Reading an antibody interface with PqqD, mutation by mutation

The target is pyrroloquinoline quinone biosynthesis protein PqqD, from Micrococcales: MNAAYRPGPDTGVTVSDDGLSVYVARLPGGPLVVLDGAAALIWVEATTGPATGWVSRVADAVGQAEDAIAADVTAFVADLRARELLQPLAQDESARGTEPA

The starting binder is an antibody Fv made of a VH and a VL chain: VH: EVQLVQSGAEVKKPGESLKISCKGSGYTETNYYDGWVRQMPGKGLEWMGMIRPKFSAIYYSEKFKVQVTISADKSISTAYLQWSSLKASDTAMYYCARALTSTTIVFAYWGQGTLVTVSS VL: DIVMTQTPLSLSVTPGQPASISCRSSQSVVDGLGNTYLHWYLQKPGQSPQLLIYEVSNRFSGVPDRFSGSGSGTDFTLKISRVEAEDVGVYYCMQDAKLPATFGQGTKVEIK

This is the structural model for those sequences.
């Protein structure tokens, strides 16, 4: 099964040895992004876990109901896309079909 | 009603550590950015980095990523900027700022600034 | 990094006259989702910066309507239709479409 997202173009990703942090940067010389806690979980589930149910898996991991976090996760993912740190795995011509409200 | 109150001015020597704070109030949204902006004496504004405390996402300008640590304690609505070893070139005014929305860094709310003076 | 270039760097204005400040970016300030994130700030003497205009043309709460912003692509303008004494200070454009966020070098506005 494919993930929902992949890292953006020219984006370096490193996961810490303990798996608790993700380091992301646009290359070359882009700002360093340090994702800890819930941000690391969101990144990992969005980019490596199966697309189906990925937000529910994040919710489970942080001990919250999915509907309690879904809007905030959506906003965070939209920001990562705006910074070109994430891109959807769908084809370019289908990008509009994934617009939220 | 949104207010950002920064810790007071600091006079330090090279090699000393420092942690300055920015406490927010009057803002009910928790999924926001807190950013840090440097203004060297007589100079313009420089973005240093920012943090989204809800998810612990921290963004560092390449220029500052080795020099400072950005952190937050969301339980007390406070962001931090810290140095492990100050240099004289760190002498500057440091502003914290809070974004208007959760999706961009439109800094709508600003602290009063913390003057850091580093001299031997 | 995107370089933001302001012109003029200094402006001396007779009270009641208009003022115009240009901001040009070294590359597009459109983010990965198609939004243009170009903003204007004013730093009055001895004060923190304050937001004036966000996303090219939107006035922030409490900003008088004599301030307006326009532009597209890499070329943006802040206009003050009638400069008043309280408008003195340094004006900065800023982009946050592509990190690192970057400010222009500032335009000092003075009353003549």
């Amino acid at each position: 099964m494919n993930a929902a997202y992949r890292p953006g173009p020219d984006t370096g990703v490193t996961v810490s040895d303990d798996g608790l942090s993700v380091y992301v940067a646009r290359l070359p010389g882009g700002p360093l992004v340090v994702l800890d806690g819930a941000a690391a979980l969101i990144w990992v589930e969005a980019t490596t876990g199966p697309a189906t149910g990925w937000v529910s898996r994040v919710a489970d991991a942080v001990g919250q109901a999915e509907d309690a976090i879904a809007a905030d996760v959506t906003a965070f993912v939209a920001d990562l896309r705006a910074r070109e740190l994430l891109q959807p795995l769908a084809q370019d011509e289908s990008a509009r079909g994934t617009e939220p409200a | 009603e949104v207010q950002l109150v920064q810790s007071g001015a600091e006079v330090k020597k090279p090699g000393e550590s420092l942690k300055i704070s920015c406490k927010g109030s009057g803002y009910t949204e928790t999924n926001y950015y807190d950013g840090w902006v440097r203004q060297m004496p007589g100079k313009g504004l420089e973005w240093m980095g920012m943090i989204r405390p809800k998810f612990s996402a921290i963004y560092y300008s390449e220029k500052f990523k080795v020099q400072v640590t950005i952190s937050a304690d969301k339980s007390i609505s406070t962001a931090y900027l810290q140095w492990s070893s100050l240099k004289a070139s760190d002498t500057a005014m440091y502003y914290c700022a809070r974004a208007l929305t959760s999706t961009t860094i439109v800094f709508a709310y600003w602290g009063q600034g913390t003057l850091v003076t580093v001299s031997s | 990094d995107i370089v933001m270039t302001q012109t003029p760097l200094s402006l001396s204005v007779t009270p009641g006259q208009p003022a115009s400040i240009s901001c040009r970016s070294s590359q597009s300030v459109v983010d990965g989702l198609g939004n243009t994130y170009l903003h204007w700030y004013l730093q009055k003497p001895g004060q923190s910066p304050q937001l004036l205009i966000y996303e090219v043309s939107n006035r922030f709460s409490g900003v008088p309507d004599r301030f307006s912003g326009s532009g597209s692509g890499t070329d943006f303008t802040l206009k003050i239709s009638r400069v008043e004494a309280e408008d003195v200070g340094v004006y900065y454009c800023m982009q946050d479409a592509k990190l690192p966020a970057t400010f222009g070098q500032g335009t000092k506005v003075e009353i003549k």

Residues are numbered sequentially along each chain, not by an antibody scheme. All structures and binding effects here are computed, and nothing has been measured.

The site combines a target strand, Gly30 to Leu35, with a helical surface that includes Ala39, Ile42 and the stretch from Asp72 to Arg83. In the starting design, VH CDR-H2 and the adjoining framework form backbone hydrogen bonds along the strand, while VH Phe55 lies against the helices. The VL loops meet target Pro31 and the helix end around Ala82. Each mutant is compared with the baseline, meaning the best design so far, which at first is the starting design.

The first mutant combines VH Asn31Ser with VH Thr101Pro and is predicted to bind far worse. In the baseline, VH Asn31 of CDR-H1 rests against target Asp72, whereas VH Thr101 of CDR-H3 has no lasting contact with the target. The mutant cannot be placed reliably on PqqD, so its contacts are unknown. Serine shortens a contacting side chain and proline restricts a loop backbone, and either could contribute.

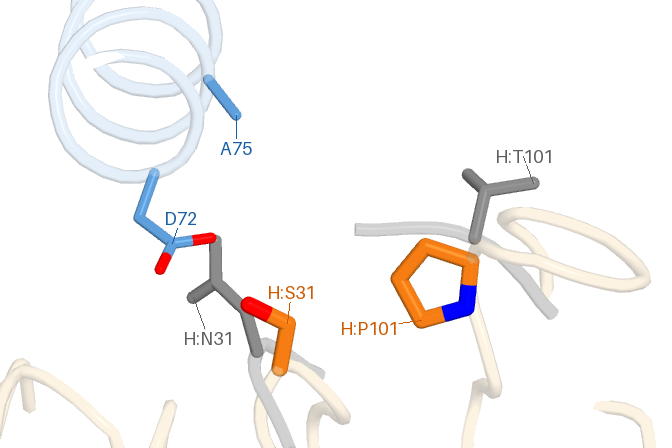
VH Asn31Ser and Thr101Pro near target Asp72 and Ala75, with old side chains in gray, new ones in orange and target residues in blue. These views use one predicted model apiece and draw its polar contacts as dashes; a bond that most other predictions lack is treated as absent in the text.

With VH Arg52Asn and VL Ala97Glu, predicted affinity decreases sharply. VH Arg52 lies against target Phe76, and VL Ala97 only grazes target Ala82. No dependable complex emerges for the mutant. Asparagine may cover the aromatic ring less well, and glutamate brings negative charge toward an already acidic site, but the two effects cannot be separated.

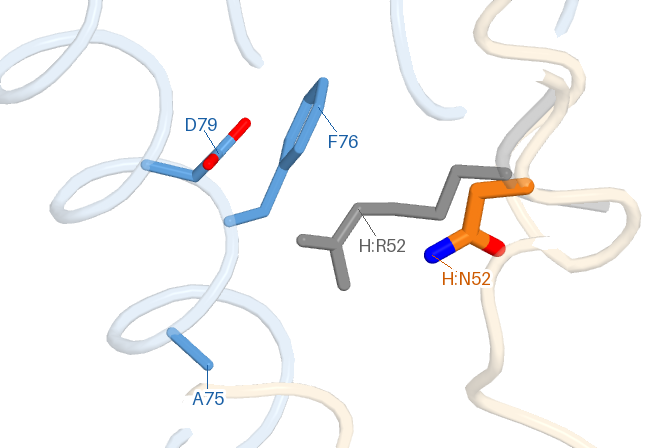
VH Arg52Asn, overlaid on the baseline pose, with target Ala75, Phe76 and Asp79.

VH Arg52His alone is predicted to be very harmful. The arginine's contact with target Phe76 gives way to an uncertain binding arrangement. Histidine is shorter and mostly neutral, so this baseline may depend on arginine's reach or on its charge near target Asp79.

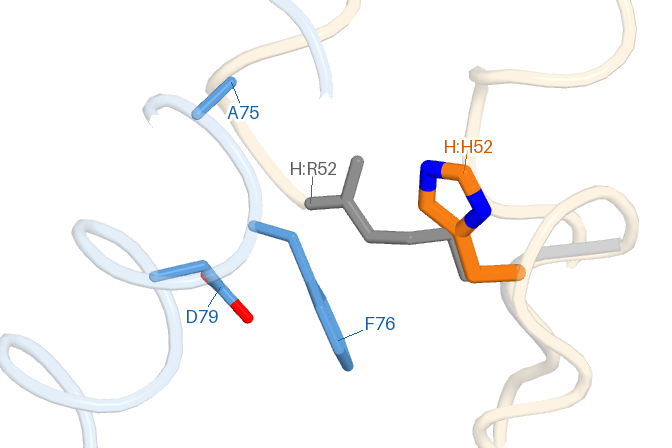
VH Arg52His, overlaid on the baseline pose, with target Ala75, Phe76 and Asp79.

Predicted binding is reduced by VH Asn31Ser on its own. Serine may be too short to keep asparagine's contact with target Asp72, although the mutant's placement is too doubtful to confirm this. The loss is smaller than in the first mutant, suggesting that VH Thr101Pro adds to the damage there.

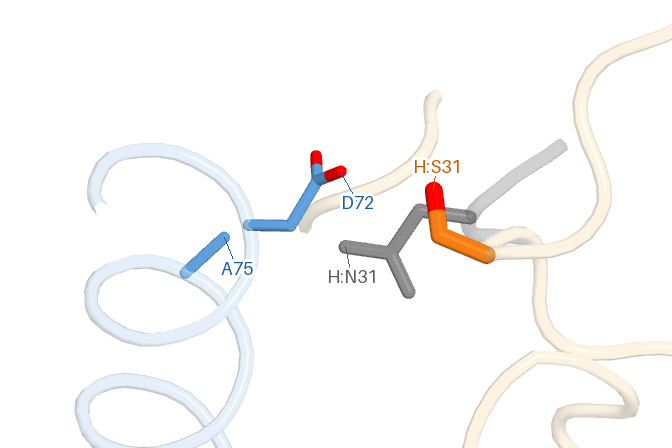
VH Asn31Ser, overlaid on the baseline pose, beside target Asp72 and Ala75.

The VH Tyr59Ile mutant is predicted to bind worse. The tyrosine sits against target Val33, between VH Ile58 and Tyr60, whose backbones pair with the target strand. With isoleucine, the complex is poorly defined. Hydrophobicity alone seems insufficient here, perhaps because a short, branched side chain cannot cover the same surface as a ring.

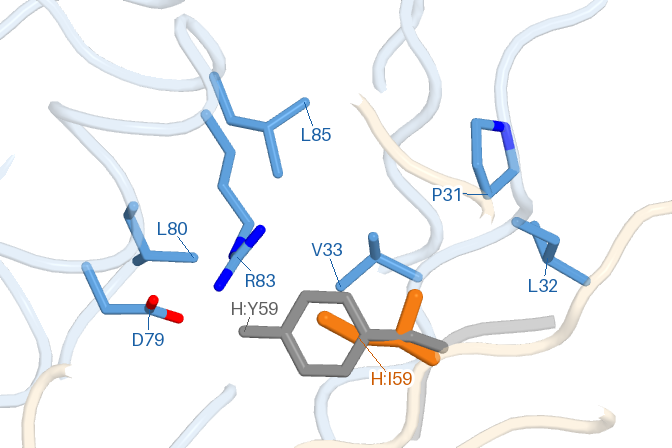
VH Tyr59Ile among target Pro31, Leu32, Val33, Asp79, Leu80, Arg83 and Leu85.

Pairing VH Thr104Asp with VL Ala97Tyr greatly reduces predicted binding. Both original residues make only glancing contact, the threonine with target Asp79 and Arg83 and the alanine with target Ala82. The new aspartate might be repelled by target Asp79, or the tyrosine might lack room, but there is no trustworthy mutant structure to decide between them.

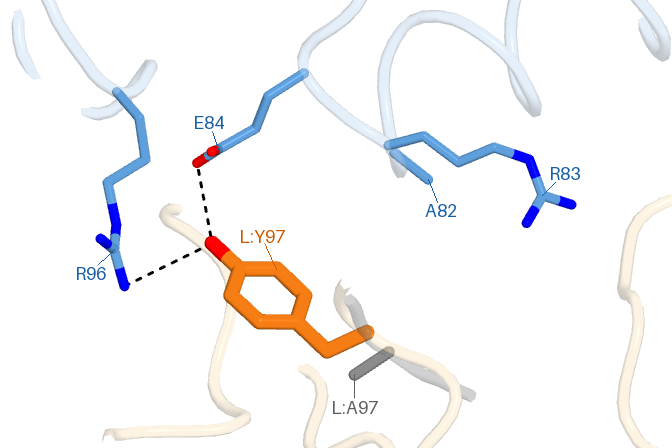
VL Ala97Tyr with target Ala82, Arg83, Glu84 and Arg96.

For VH Thr104Lys, predicted affinity decreases steeply. The threonine's light contact with target Asp79 and Arg83 has no clear counterpart, since the mutant finds no settled position. With an acid and a base both nearby, either charge at VH position 104 could meet a repelling neighbor, which may explain why a small, neutral residue suits it.

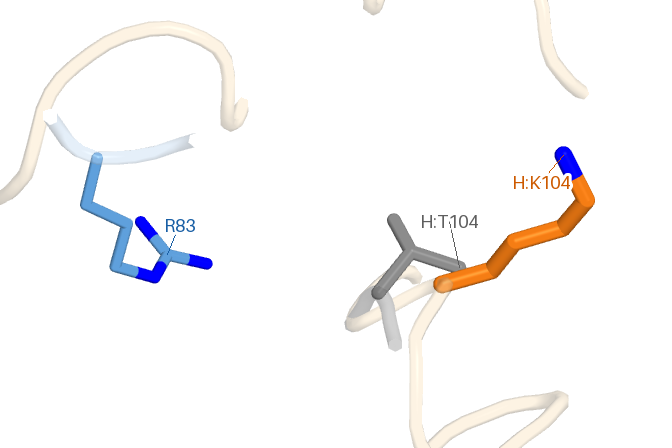
VH Thr104Lys beside target Arg83.

VH Lys54Phe is predicted to bind much worse. The lysine lies against target Asp72 and forms a salt bridge with it, which phenylalanine cannot do. The mutant has no reliable docking geometry, suggesting that this baseline leans on that charge pair.

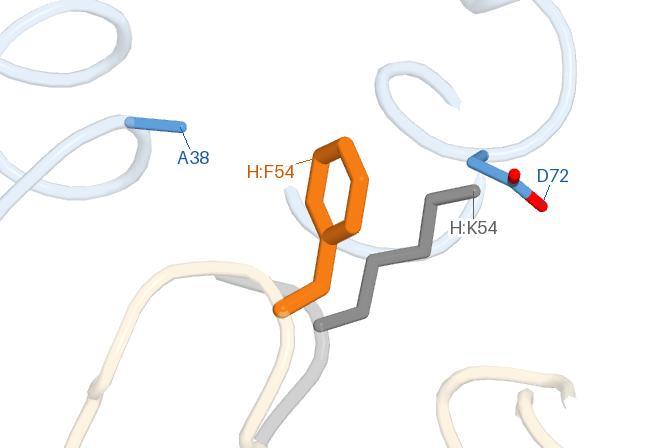
VH Lys54Phe, overlaid on the baseline pose, with target Ala38 and Asp72.

Together, VL Asp31Val and VL Asp96Tyr are predicted to be strongly harmful. VL Asp31 in CDR-L1 contacts target Ala82, and VL Asp96 in CDR-L3 just reaches target Arg83. Both mutations trade an acid for a more hydrophobic side chain, which may fit this polar edge poorly. The new contacts are unresolved, and neither mutation can be blamed individually.

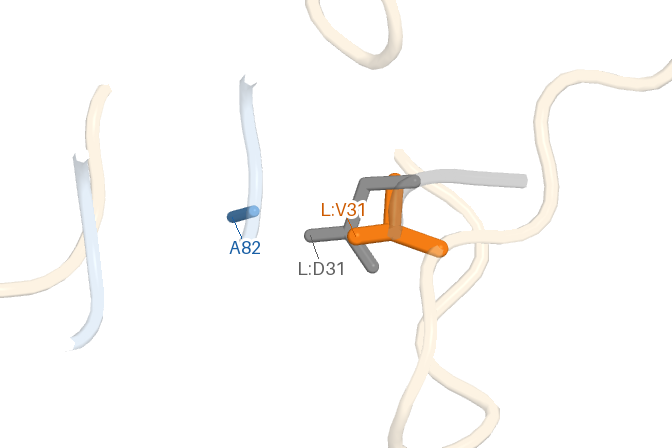
VL Asp31Val, overlaid on the baseline pose, beside target Ala82.

Predicted binding is greatly reduced when VH Phe55Tyr accompanies VL Gly32Glu. VH Phe55 nestles among target Ala39, Ile42, Asp72, Val73 and Phe76, a largely nonpolar patch where an added hydroxyl could be costly to bury. VL Gly32 makes a backbone hydrogen bond with target Ala82, a close approach that a side chain might disturb. Both explanations remain guesses, as the mutant cannot be positioned with confidence.

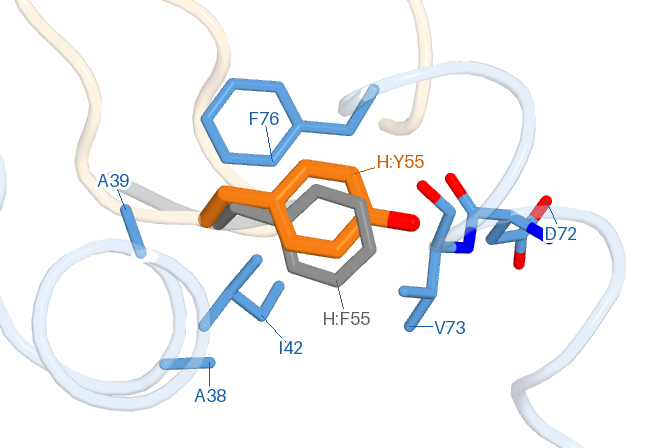
VH Phe55Tyr, overlaid on the baseline pose, among target Ala38, Ala39, Ile42, Asp72, Val73 and Phe76.

VH Arg52Lys brings a large decrease in predicted affinity. Lysine keeps the positive charge, yet no convincing complex forms. Charge alone therefore seems not to account for arginine's role, and its flat guanidinium group may be what suits the ring of target Phe76.

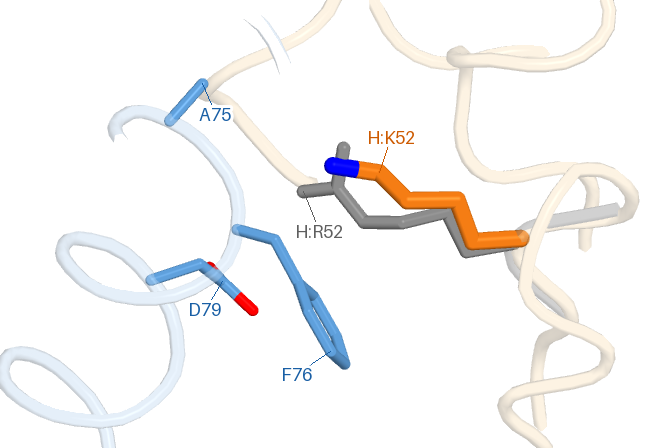
VH Arg52Lys, overlaid on the baseline pose, with target Ala75, Phe76 and Asp79.

A mutant carrying VH Asn31Ser and VL Leu33Phe is predicted to bind far worse. The asparagine contacts target Asp72, and the leucine leans on target Arg81 and Ala82. Where their replacements sit is uncertain. Because the serine alone costs less, the phenylalanine probably adds a penalty, perhaps through a rigid ring that fits the helix end poorly.

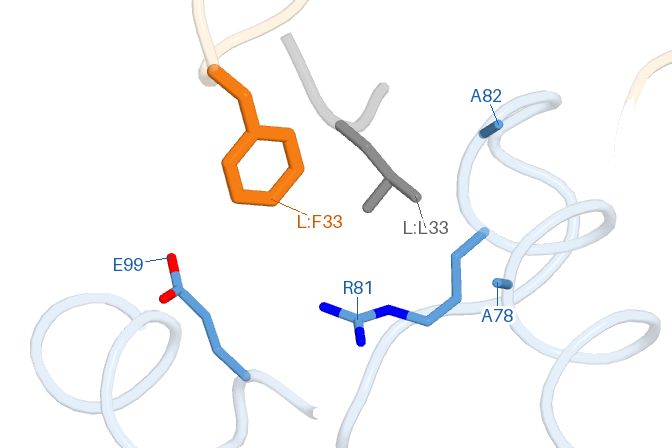
VL Leu33Phe, overlaid on the baseline pose, with target Ala78, Arg81, Ala82 and Glu99.

VH Thr104Tyr with VH Ile105Trp is predicted to be very harmful. Both original CDR-H3 residues brush target Arg83, and the mutant yields no credible bound arrangement. Adjacent bulky aromatics may crowd the interface or reshape the loop. A light contact does not necessarily mean there is space to fill.

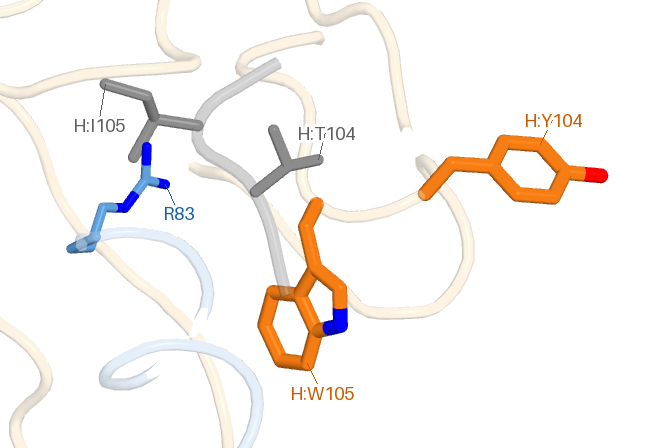
VH Thr104Tyr and Ile105Trp, overlaid on the baseline pose, near target Arg83.

With VL Asp31Asn, predicted binding is greatly improved. Asparagine contacts target Ala82 just as aspartate does. Elsewhere, VH Met50 gains contact with target Arg83 and VH Phe55 with target Ala38. VH Glu29 no longer sits close to the like-charged target Asp72, and VH Tyr60 loses its packing against target Leu32.

The mutation removes a negative charge while keeping size and polarity. That plausibly suits the C-terminal end of a helix, where backbone carbonyls are exposed and target Asp79 and Glu84 lie nearby. Valine also removes the charge, but it is nonpolar and appears only alongside another mutation. VL Asp31Asn is carried forward in the new baseline.

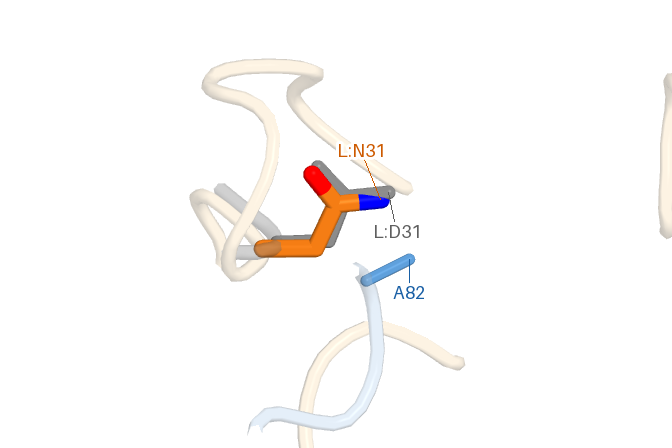
VL Asp31Asn beside target Ala82.

Combining VH Ile105Gly with the reversion VL Asn31Asp sharply decreases predicted affinity. Glycine loses isoleucine's faint contacts with target Asp79 and Arg83, while the restored aspartate still meets target Ala82. The recently gained contacts of VH Met50 and Phe55 disappear, as does a hydrogen bond from VH Asn31 to the backbone of target Asp72, and VH Tyr60 regains its packing with target Leu32. The reversion could explain much of this, leaving the cost of glycine unknown. The baseline keeps VL Asn31 and VH Ile105.

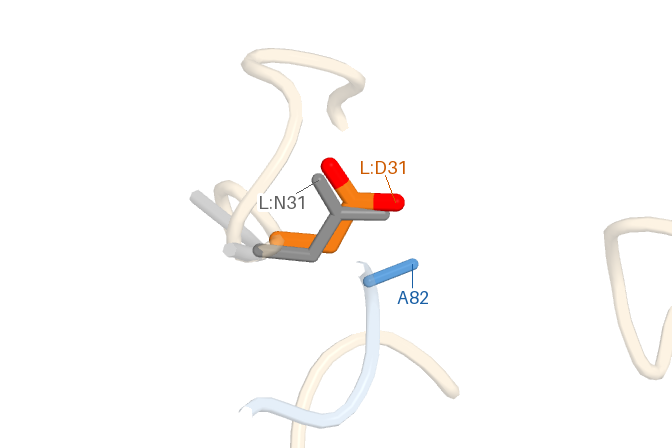
VL Asn31Asp beside target Ala82.

The mutant with VH Arg52His and VH Thr101Pro is predicted to bind better. Histidine takes over arginine's contact with target Phe76, and proline, like threonine, has no persistent target contact. The hydrogen bond from VH Asn31 to the backbone of target Asp72 is lost, so the contacts do not explain the gain. Histidine may preserve a flat face against the ring, and proline may stiffen CDR-H3, but neither can be credited alone.

Both mutations enter the baseline. On the starting design, this histidine is predicted to be very harmful and this proline belongs to a harmful pair. Their effects apparently depend on VL Asn31, on each other, or on both.

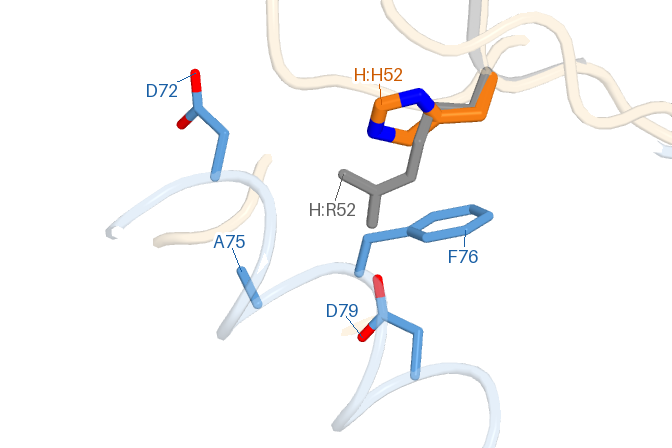
VH Arg52His with target Asp72, Ala75, Phe76 and Asp79.

On this baseline, VH Lys54Phe leaves predicted binding essentially unchanged. The salt bridge to target Asp72 goes, phenylalanine finds no stable partner, and VH Asn31 also loses its hold on that aspartate. In exchange, VH Thr30 hydrogen bonds to target Asp72 and VH Ile105 settles against target Arg83. These contacts may compensate, making the lysine more dispensable than in the starting design. The mutation is not kept.

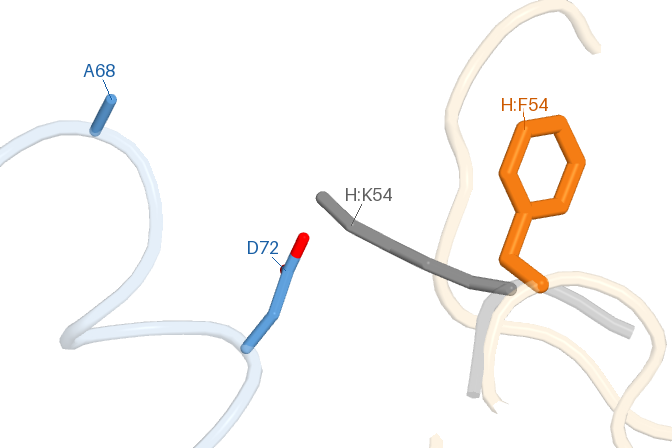
VH Lys54Phe with target Ala68 and Asp72.

VL Asp96Glu is predicted to be roughly harmless, with no clear gain. The aspartate forms a salt bridge with target Arg83 in the baseline, while the longer glutamate makes no consistent target contact. The bridge seems to contribute little, as often happens when water competes for a charge pair. The baseline retains VL Asp96.

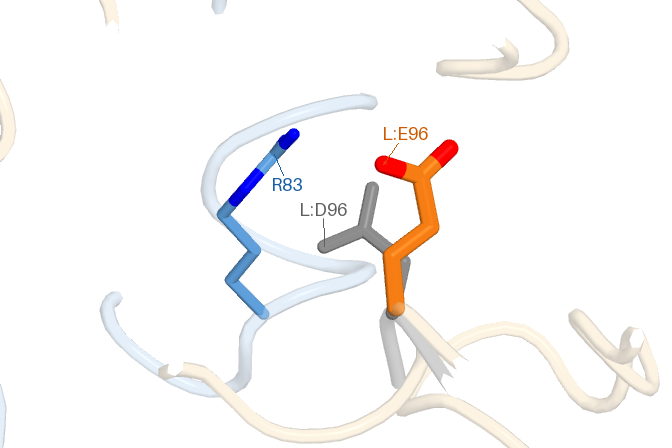
VL Asp96Glu beside target Arg83.

The best design overall carries VL Asp31Asn, VH Arg52His and VH Thr101Pro, and is predicted to bind far better than the start: VH: EVQLVQSGAEVKKPGESLKISCKGSGYTETNYYDGWVRQMPGKGLEWMGMIHPKFSAIYYSEKFKVQVTISADKSISTAYLQWSSLKASDTAMYYCARALPSTTIVFAYWGQGTLVTVSS VL: DIVMTQTPLSLSVTPGQPASISCRSSQSVVNGLGNTYLHWYLQKPGQSPQLLIYEVSNRFSGVPDRFSGSGSGTDFTLKISRVEAEDVGVYYCMQDAKLPATFGQGTKVEIK

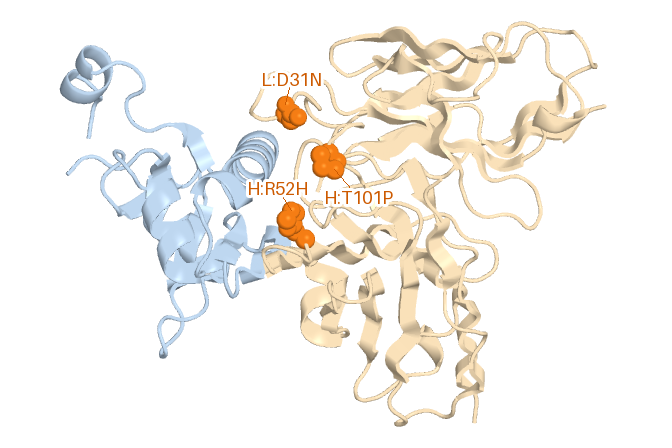
The final complex, with the target in pale blue, the binder in pale orange and side chains that differ from the start as orange spheres.

For this target, the predictions favor a binder that pairs its backbone with the strand and lays flat side chains on the nearby nonpolar surface. VH Ser56, Ile58 and Tyr60 supply backbone hydrogen bonds to target Asp36, Val34 and Leu32. VH Phe55 covers the patch between the helices, and tyrosine is preferred to isoleucine at VH position 59, over target Val33. Against target Phe76, VH position 52 appears to suit a planar group: arginine at the start, or histidine in the company of VL Asn31 and VH Pro101.

Along the helix, the predictions favor polar partners for the target's acids, with VH Asn31 at target Asp72 and VH Tyr33 at target Asp79. The clearest single gain comes from a neutral amide at VL position 31, which surrounds target Ala82 together with VL Gly32 and Leu33. The salt bridges from VH Lys54 and VL Asp96 each appear dispensable in the final design. The predictions argue against an acid at VL position 31, serine at VH position 31 and lysine at VH position 104. Less certainly, because the evidence comes from paired mutations, they also discourage added bulk or charge around target Ala82 and Arg83.